# Tuning a minibinder against a Tctex-type dynein light chain

The target is dynein light chain Tctex-type 3 from Schistosomatidae, the blood flukes.

Target sequence: MSDLNNVTGSNILKFSQEEAENIIKKCIQNIIGTNSYTNESAKEWARTIVDNCRSDLVKLGKPFKYIVNCTITQKPGSGVYSASSCYWDTGKDGNCKVKWENNHVYCIVVAFAISL

The starting design is a 70-residue minibinder: DPYEITFTITYLDEEDPDLIDLAKALLAAELEEFIELDADHAIGYSSVVFEDKNGKEKIIYIEAELRKKN

The site centers on a target strand that includes Val68 to Thr73. The binder's second strand pairs with it, sending side chains toward the target helix bearing Lys43, Arg47 and Val50. The binder's first helix lies across the target's sheet, near Lys97, Lys99, Ile108 and Phe112.

All structures and effects here are computed, not measured, with each outcome resting on how a structure prediction model scores the interface. Each step mutates the working design, the best binder so far, and is compared with it.

## 1. Positions 30 and 41

The first step puts aspartate in place of Glu30 and glutamate in place of His41. Helical Glu30 hydrogen-bonds to target Asn69 and touches Thr71 and Val110; His41, on the pairing strand, makes a backbone hydrogen bond to target Thr73.

The variant is predicted to bind more tightly and becomes the working design. Asp30 trades the Asn69 bond for a salt bridge to target Lys97, while Glu41 adds hydrogen bonds to target Tyr37 and Asn39. Either new pairing could explain the gain.

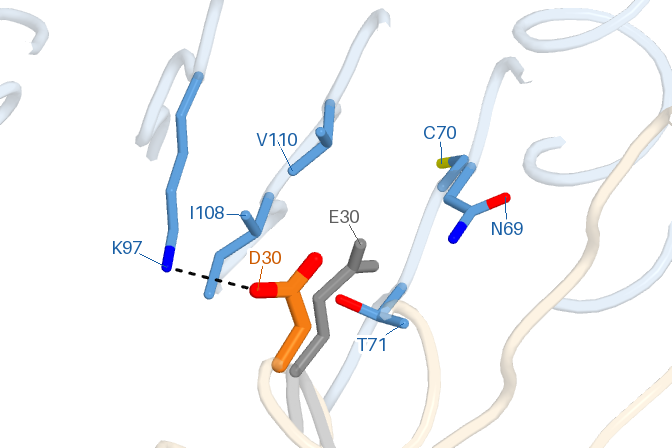
Aspartate in place of Glu30 near Asn69, Thr71 and Lys97, with the old side chain gray, the new one orange and target residues blue. These views use one predicted model apiece and draw its polar contacts as dashes; the text goes by what most predictions agree on, which may be fewer bonds.

## 2. Positions 22 and 47

Isoleucine goes in place of Leu22, which rests on target Ile67 and Phe112, and phenylalanine in place of Ser47, whose backbone pairs with target Val68.

By the model, this design is far less likely to bind. Phe47 reaches target Val50 and Arg54, but Ile22 has no stable contact. Branching close to the backbone may leave it unable to cover leucine's hydrophobic patch.

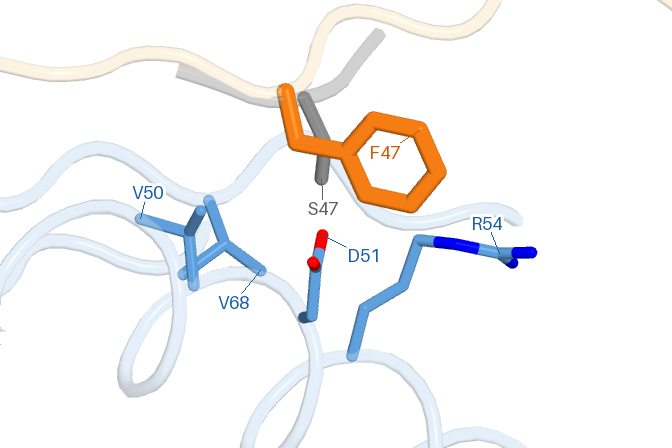
Phenylalanine in place of Ser47, with target Val50, Arg54 and Val68.

## 3. Positions 11 and 26

Next come glutamate in place of Tyr11, a loop residue with no regular target contact, and glutamine in place of Leu26, which now only grazes target Asn69 and Phe112.

The pair is superior by the score, and both mutations join the working design. Gln26 lies against target Val110 and Phe112, and binder Leu19 takes over from Leu22 at target Ile67. The helix may sit better, though Glu11, still out of contact, could contribute indirectly.

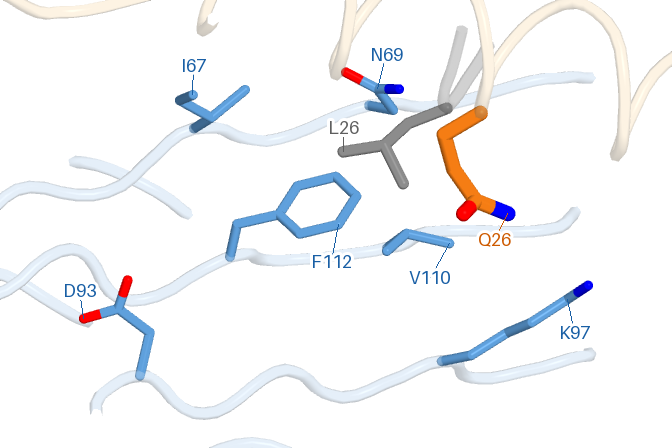
Glutamine in place of Leu26, with target Asn69, Val110 and Phe112.

## 4. Positions 31 and 45

This step tries glutamine in place of Leu31, which touches target Thr71, and methionine in place of Tyr45, a strand residue lying on target Ala46, Arg47 and Val50.

The mutations are predicted to impair binding severely, and the model cannot place the binder reliably. A polar amide may be unwelcome where Leu31 meets the sheet, but methionine's share is unknown.

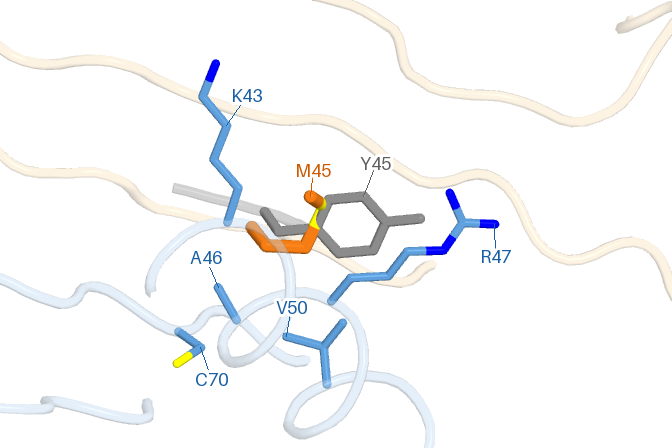
Methionine in place of Tyr45, with target Ala46, Arg47 and Val50.

## 5. Positions 45 and 50

Arginine goes in place of Tyr45, facing the target helix, and tyrosine in place of Phe50, which brushes target Lys65.

The score is essentially unchanged, so the working design stays. Arg45 keeps target Ala46 and Arg47 and the backbone bond to Cys70, while Tyr50 remains peripheral. The ring at 45 looks dispensable, which shifts suspicion in step 4 toward Gln31.

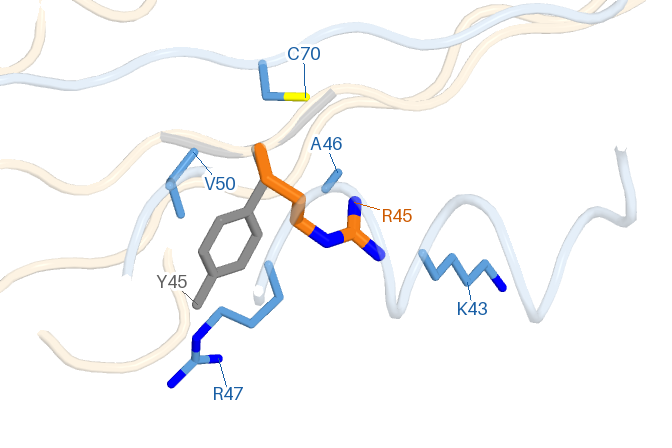
Arginine in place of Tyr45, with target Ala46, Arg47 and Cys70.

## 6. Positions 39 and 59

Here glycine stands in place of Ala39, in a loop skimming target Thr73, and phenylalanine in place of Ile59, on the third strand and just reaching target Arg54.

The result is much inferior by the score. The binder shifts: Phe59 meets target Asp51, while binder Leu19 and Leu22 lose their hydrophobic partners. The marginal original contacts do not explain this, though a looser loop or bulkier strand might disturb the fit.

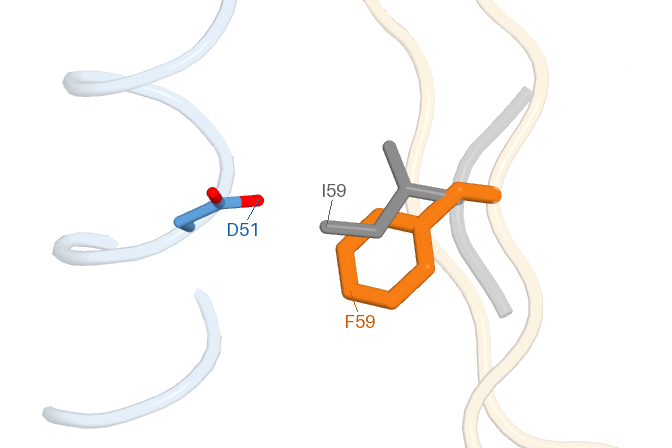
Phenylalanine in place of Ile59 near target Asp51, with the old binder laid onto the new pose.

## 7. Positions 30 and 51

The mutations are asparagine in place of Asp30 and lysine in place of Glu51. These acids form salt bridges with target Lys97 and Lys65, respectively.

Predicted binding is weaker. Asn30 still touches target Thr71 and Ile108 but loses its bridge, and Lys51 loses contact altogether. Since asparagine nearly matches aspartate in shape, lost charge pairing at either site is the likely cause.

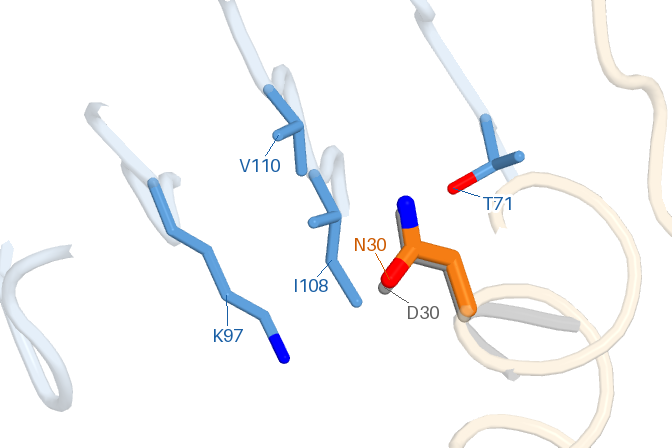
Asparagine in place of Asp30, with target Thr71, Lys97 and Ile108.

## 8. Positions 27 and 33

On the helix, tryptophan goes in place of Leu27, which sits against target Asn69, and methionine in place of Glu33, which bridges target Lys97 and Lys99.

The model finds binding much less likely. Trp27 extends to target Thr71, Met33 retains only Ile108, and the binder moves, undoing its Leu19 and Leu22 contacts. The large ring may displace the helix just as its charged anchor disappears.

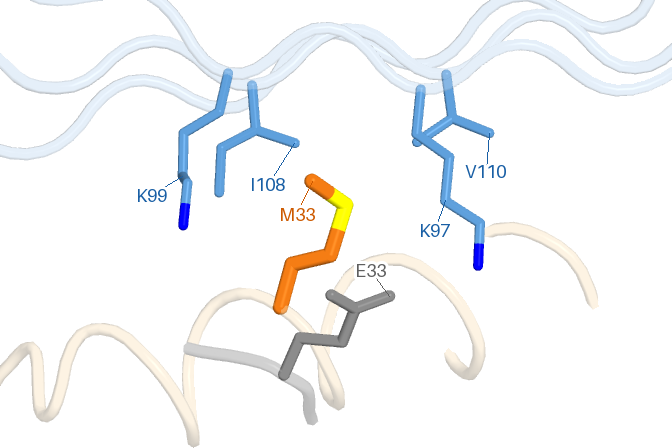
Methionine in place of Glu33 near target Lys97, Lys99 and Ile108, with the old binder laid onto the new pose.

## 9. Positions 30 and 38

This step has glutamate in place of Asp30, the partner of target Lys97, and glycine in place of Asp38, a loop residue grazing target Pro76.

The variant is inferior by the score. Glu30 touches target Val110 but forms no salt bridge, as in the starting design. Length seems to matter alongside charge, although Gly38 may also loosen the loop.

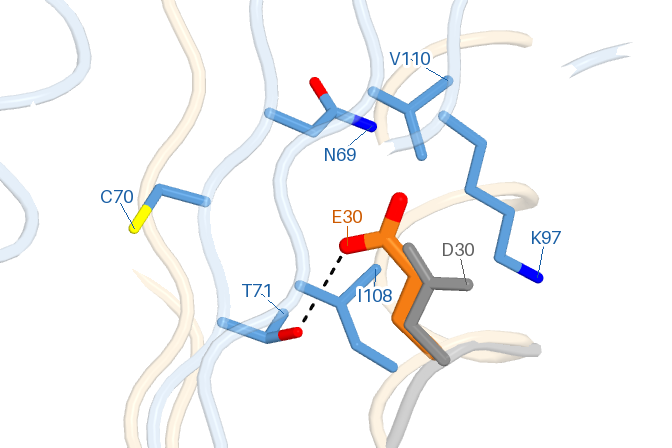
Glutamate in place of Asp30, with target Thr71, Lys97 and Val110.

## 10. Positions 30 and 31

Arginine in place of Asp30, beside target Lys97, is combined with isoleucine in place of Leu31. Both original residues touch target Thr71.

The design is predicted to bind far more weakly. Arg30 finds a salt bridge with target Asp93 but brings positive charge close to Lys97, and Ile31 hardly reaches Thr71. Repulsion and poorer packing probably outweigh the new bridge.

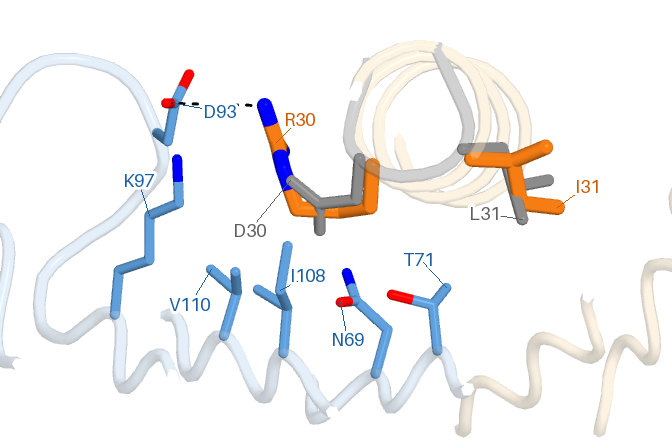
Arginine in place of Asp30 and isoleucine in place of Leu31, with target Thr71, Asp93 and Lys97.

## 11. Positions 26 and 45

Glutamate goes in place of Gln26, over target Val110 and Phe112, and also in place of Tyr45, over target Ala46, Arg47 and Val50.

Predicted binding stays about level, and neither mutation is kept. Glu45 adds a salt bridge to target Arg47, while Glu26 holds only Phe112. The effects may cancel, or both positions may simply be tolerant.

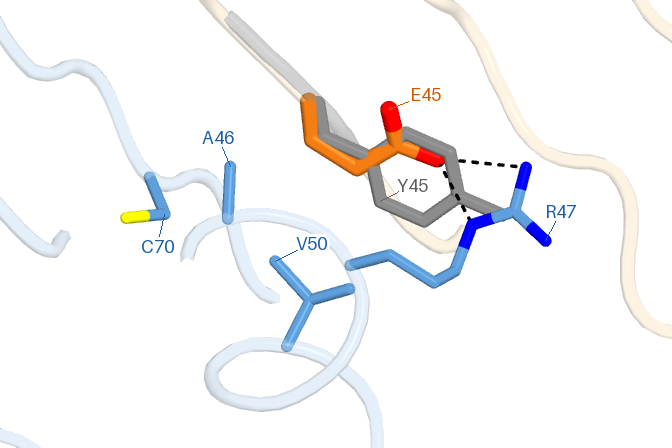
Glutamate in place of Tyr45, with target Ala46, Arg47 and Val50.

## 12. Positions 26 and 42

Now methionine is tried in place of Gln26, which contacts target Val110 and Phe112, with serine in place of Ala42, a strand residue against target Thr73.

By the score, the design is markedly inferior. Met26 keeps glutamine's partners and Ser42 hydrogen-bonds to target Thr73, but binder Glu41 loses target Tyr37 and Leu19 loses Ile67. The hydroxyl may disturb a snug spot, though the contacts leave the cause unclear.

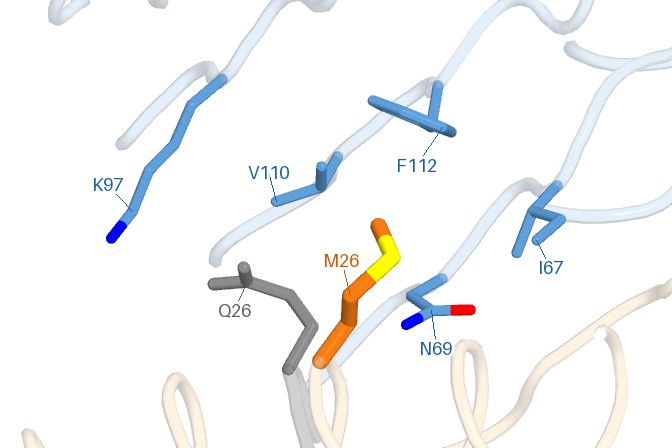
Methionine in place of Gln26, with target Val110 and Phe112.

## 13. Positions 27 and 48

This step puts arginine in place of Leu27, next to target Asn69, and lysine in place of Val48, a strand residue resting on target Ile67.

Binding becomes far less likely by the model, which yields no trustworthy arrangement of the complex. Both mutations put charge into sheltered contacts, where shedding water would probably be costly.

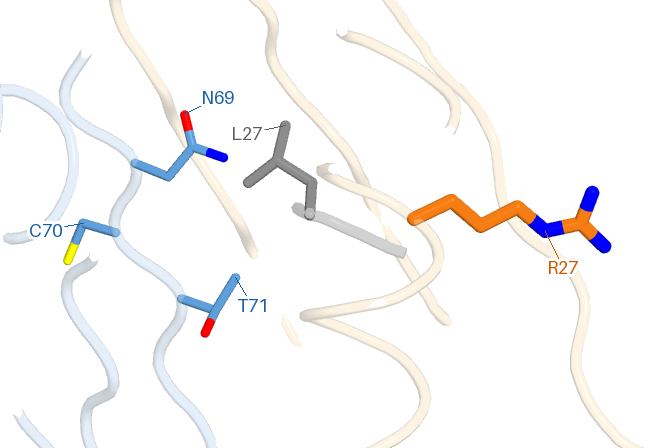
Arginine in place of Leu27 near target Asn69 and Thr71, with the variant laid onto the earlier design's pose.

## 14. Positions 19 and 30

Glutamine goes in place of Leu19, which covers target Ile67 and Ile114, and histidine in place of Asp30, the acid facing target Lys97.

A large impairment of binding is predicted. Gln19 makes no lasting contact, and His30 touches target Thr71 and Val110 without a salt bridge. The helix appears to lose a hydrophobic and a charged anchor together.

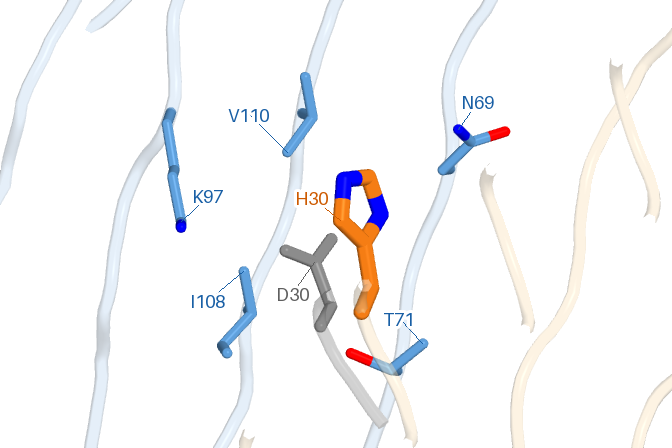
Histidine in place of Asp30, with target Thr71, Lys97 and Val110.

## 15. Positions 30 and 43

The next pair is glycine in place of Asp30, which bridges to target Lys97, and tryptophan in place of Ile43, a strand residue against target Ala42 and Lys43.

The model expects weaker binding. Trp43 hydrogen-bonds to target Tyr37, which binder Glu41 no longer does, so one bond replaces another. Gly30 gives up the bridge and most of its packing, the likelier source of the loss.

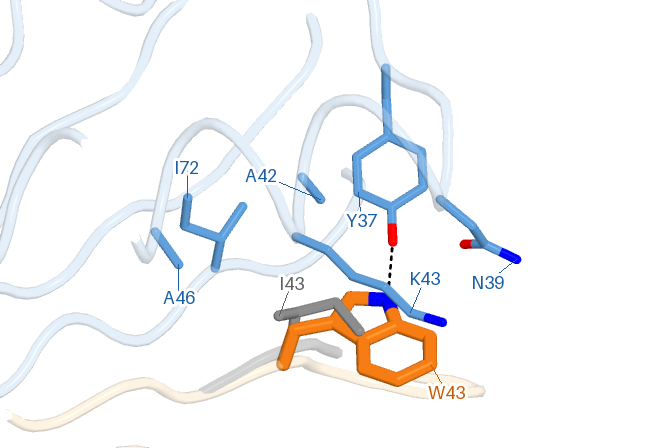
Tryptophan in place of Ile43, with target Tyr37, Asn39, Ala42 and Lys43.

## 16. Positions 27 and 41

Alanine in place of Leu27, which leans on target Asn69, accompanies lysine in place of Glu41, which hydrogen-bonds to target Tyr37, Asn39 and Thr73.

This variant is far inferior by the score. The binder shifts, and neither new residue holds a contact. Alanine is probably too small to fill leucine's space, and lysine cannot accept hydrogen bonds as a carboxylate does.

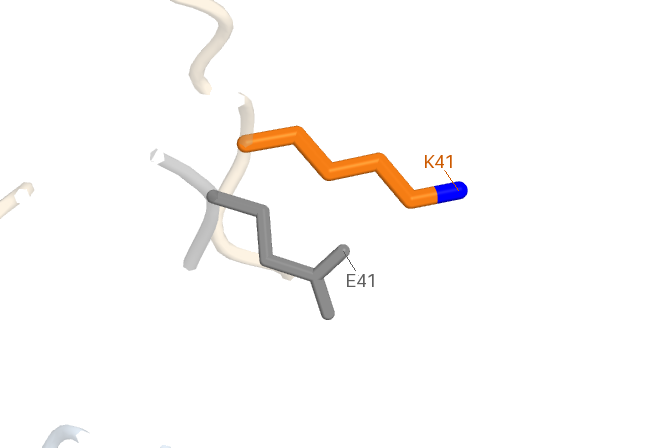
Lysine in place of Glu41, with the old binder laid onto the new pose and no target residue near enough to draw.

## 17. Positions 33 and 44

Proline goes in place of Glu33, the helical partner of target Lys97 and Lys99, and threonine in place of Gly44, which lightly contacts target Cys70 and Thr71.

The binder is much less likely to bind, by the model, and its position becomes uncertain. Proline removes the charge and may kink the helix, while threonine could crowd the paired strands.

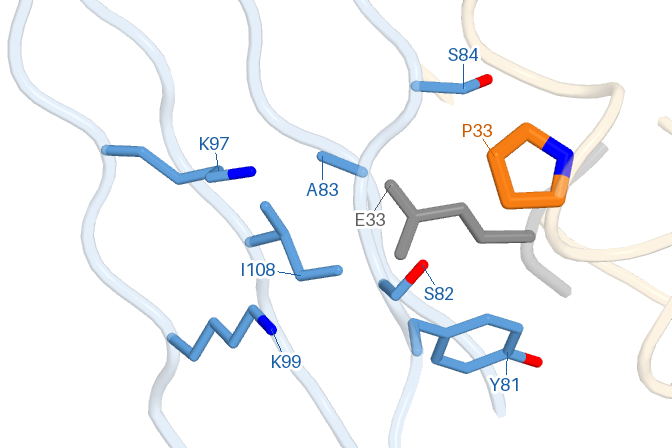
Proline in place of Glu33, with target Lys97, Lys99 and Ile108.

## 18. Positions 26 and 45

Glutamate in place of Gln26, on target Val110 and Phe112, is now paired with arginine in place of Tyr45, on target Ala46, Arg47 and Val50.

The score barely moves, and the working design stands. Glu26 keeps both partners, while Arg45 touches target Lys43, Ala46 and Arg47. With opposite charges at 45 faring alike here and in step 11, its preserved backbone bond may matter more than its charge.

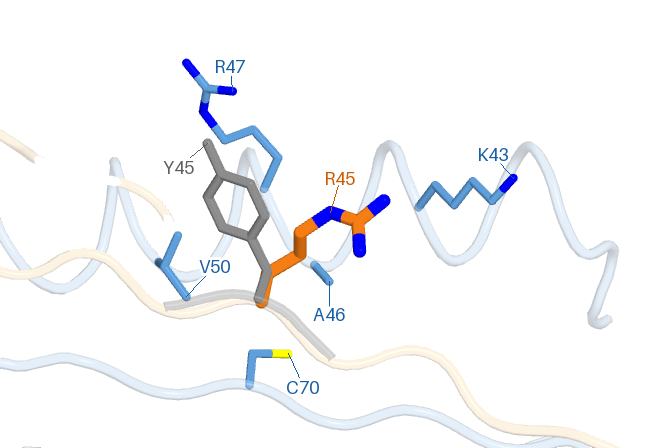
Arginine in place of Tyr45, with target Lys43, Ala46 and Arg47.

## 19. Positions 22 and 34

Tyrosine goes in place of Leu22, which touches target Phe112, and leucine in place of Phe34, whose ring spans target Thr71, Ile72, Thr73, Tyr106 and Ile108.

Predicted binding is much weaker. Tyr22 still meets target Phe112, but Leu34 no longer reaches Tyr106, and binder Ala23, Gln26 and Ala42 lose contacts. A smaller anchor at one end and extra bulk at the other may unseat the helix.

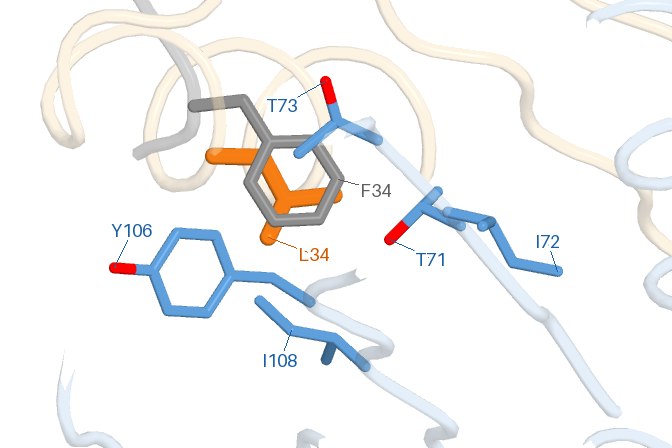
Leucine in place of Phe34, with target Thr71, Thr73, Tyr106 and Ile108.

## What this target asks of a binder

The best design is the one from step 3, carrying Glu11, Gln26, Asp30 and Glu41. It is superior to the start by the score, and its interface is confidently predicted.

Final sequence: DPYEITFTITELDEEDPDLIDLAKAQLAADLEEFIELDADEAIGYSSVVFEDKNGKEKIIYIEAELRKKN

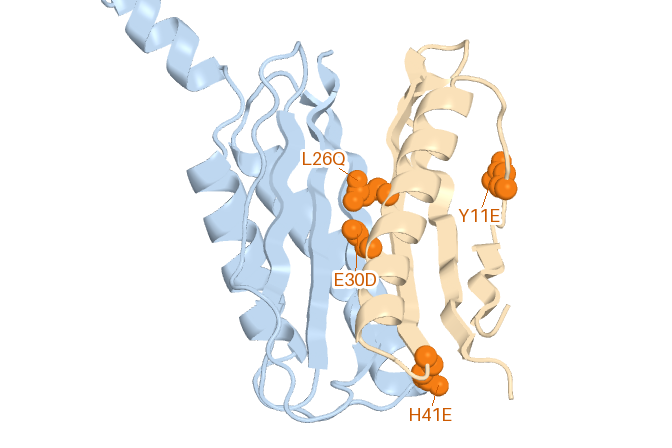
The final complex, with the target pale blue, the binder pale orange and side chains that differ from the start as orange spheres.

Because mutations came in pairs, preferences at single positions are inferences. The predictions favor a strand whose backbone, at binder positions 43, 45 and 47, pairs with target Ile72, Cys70 and Val68. Small Ala42 and Gly44 appear worth keeping, with Glu41 bonding to target Tyr37 and Asn39. Position 45 accepts tyrosine, arginine or glutamate.

Over the sheet, they favor binder leucines at 19, 22, 27 and 31, valine at 48 and a broad aromatic ring at 34, with glutamine or glutamate at 26. The target's lysines call for acids: short Asp30 for Lys97, Glu33 for Lys97 and Lys99, and Glu51 for Lys65.

The changes to avoid are removing or reversing those charges, putting polar groups in hydrophobic contacts, and reshaping the helix's leucines or breaking it with proline. A new contact is not enough by itself, since several variants gain one and are still predicted to bind more weakly.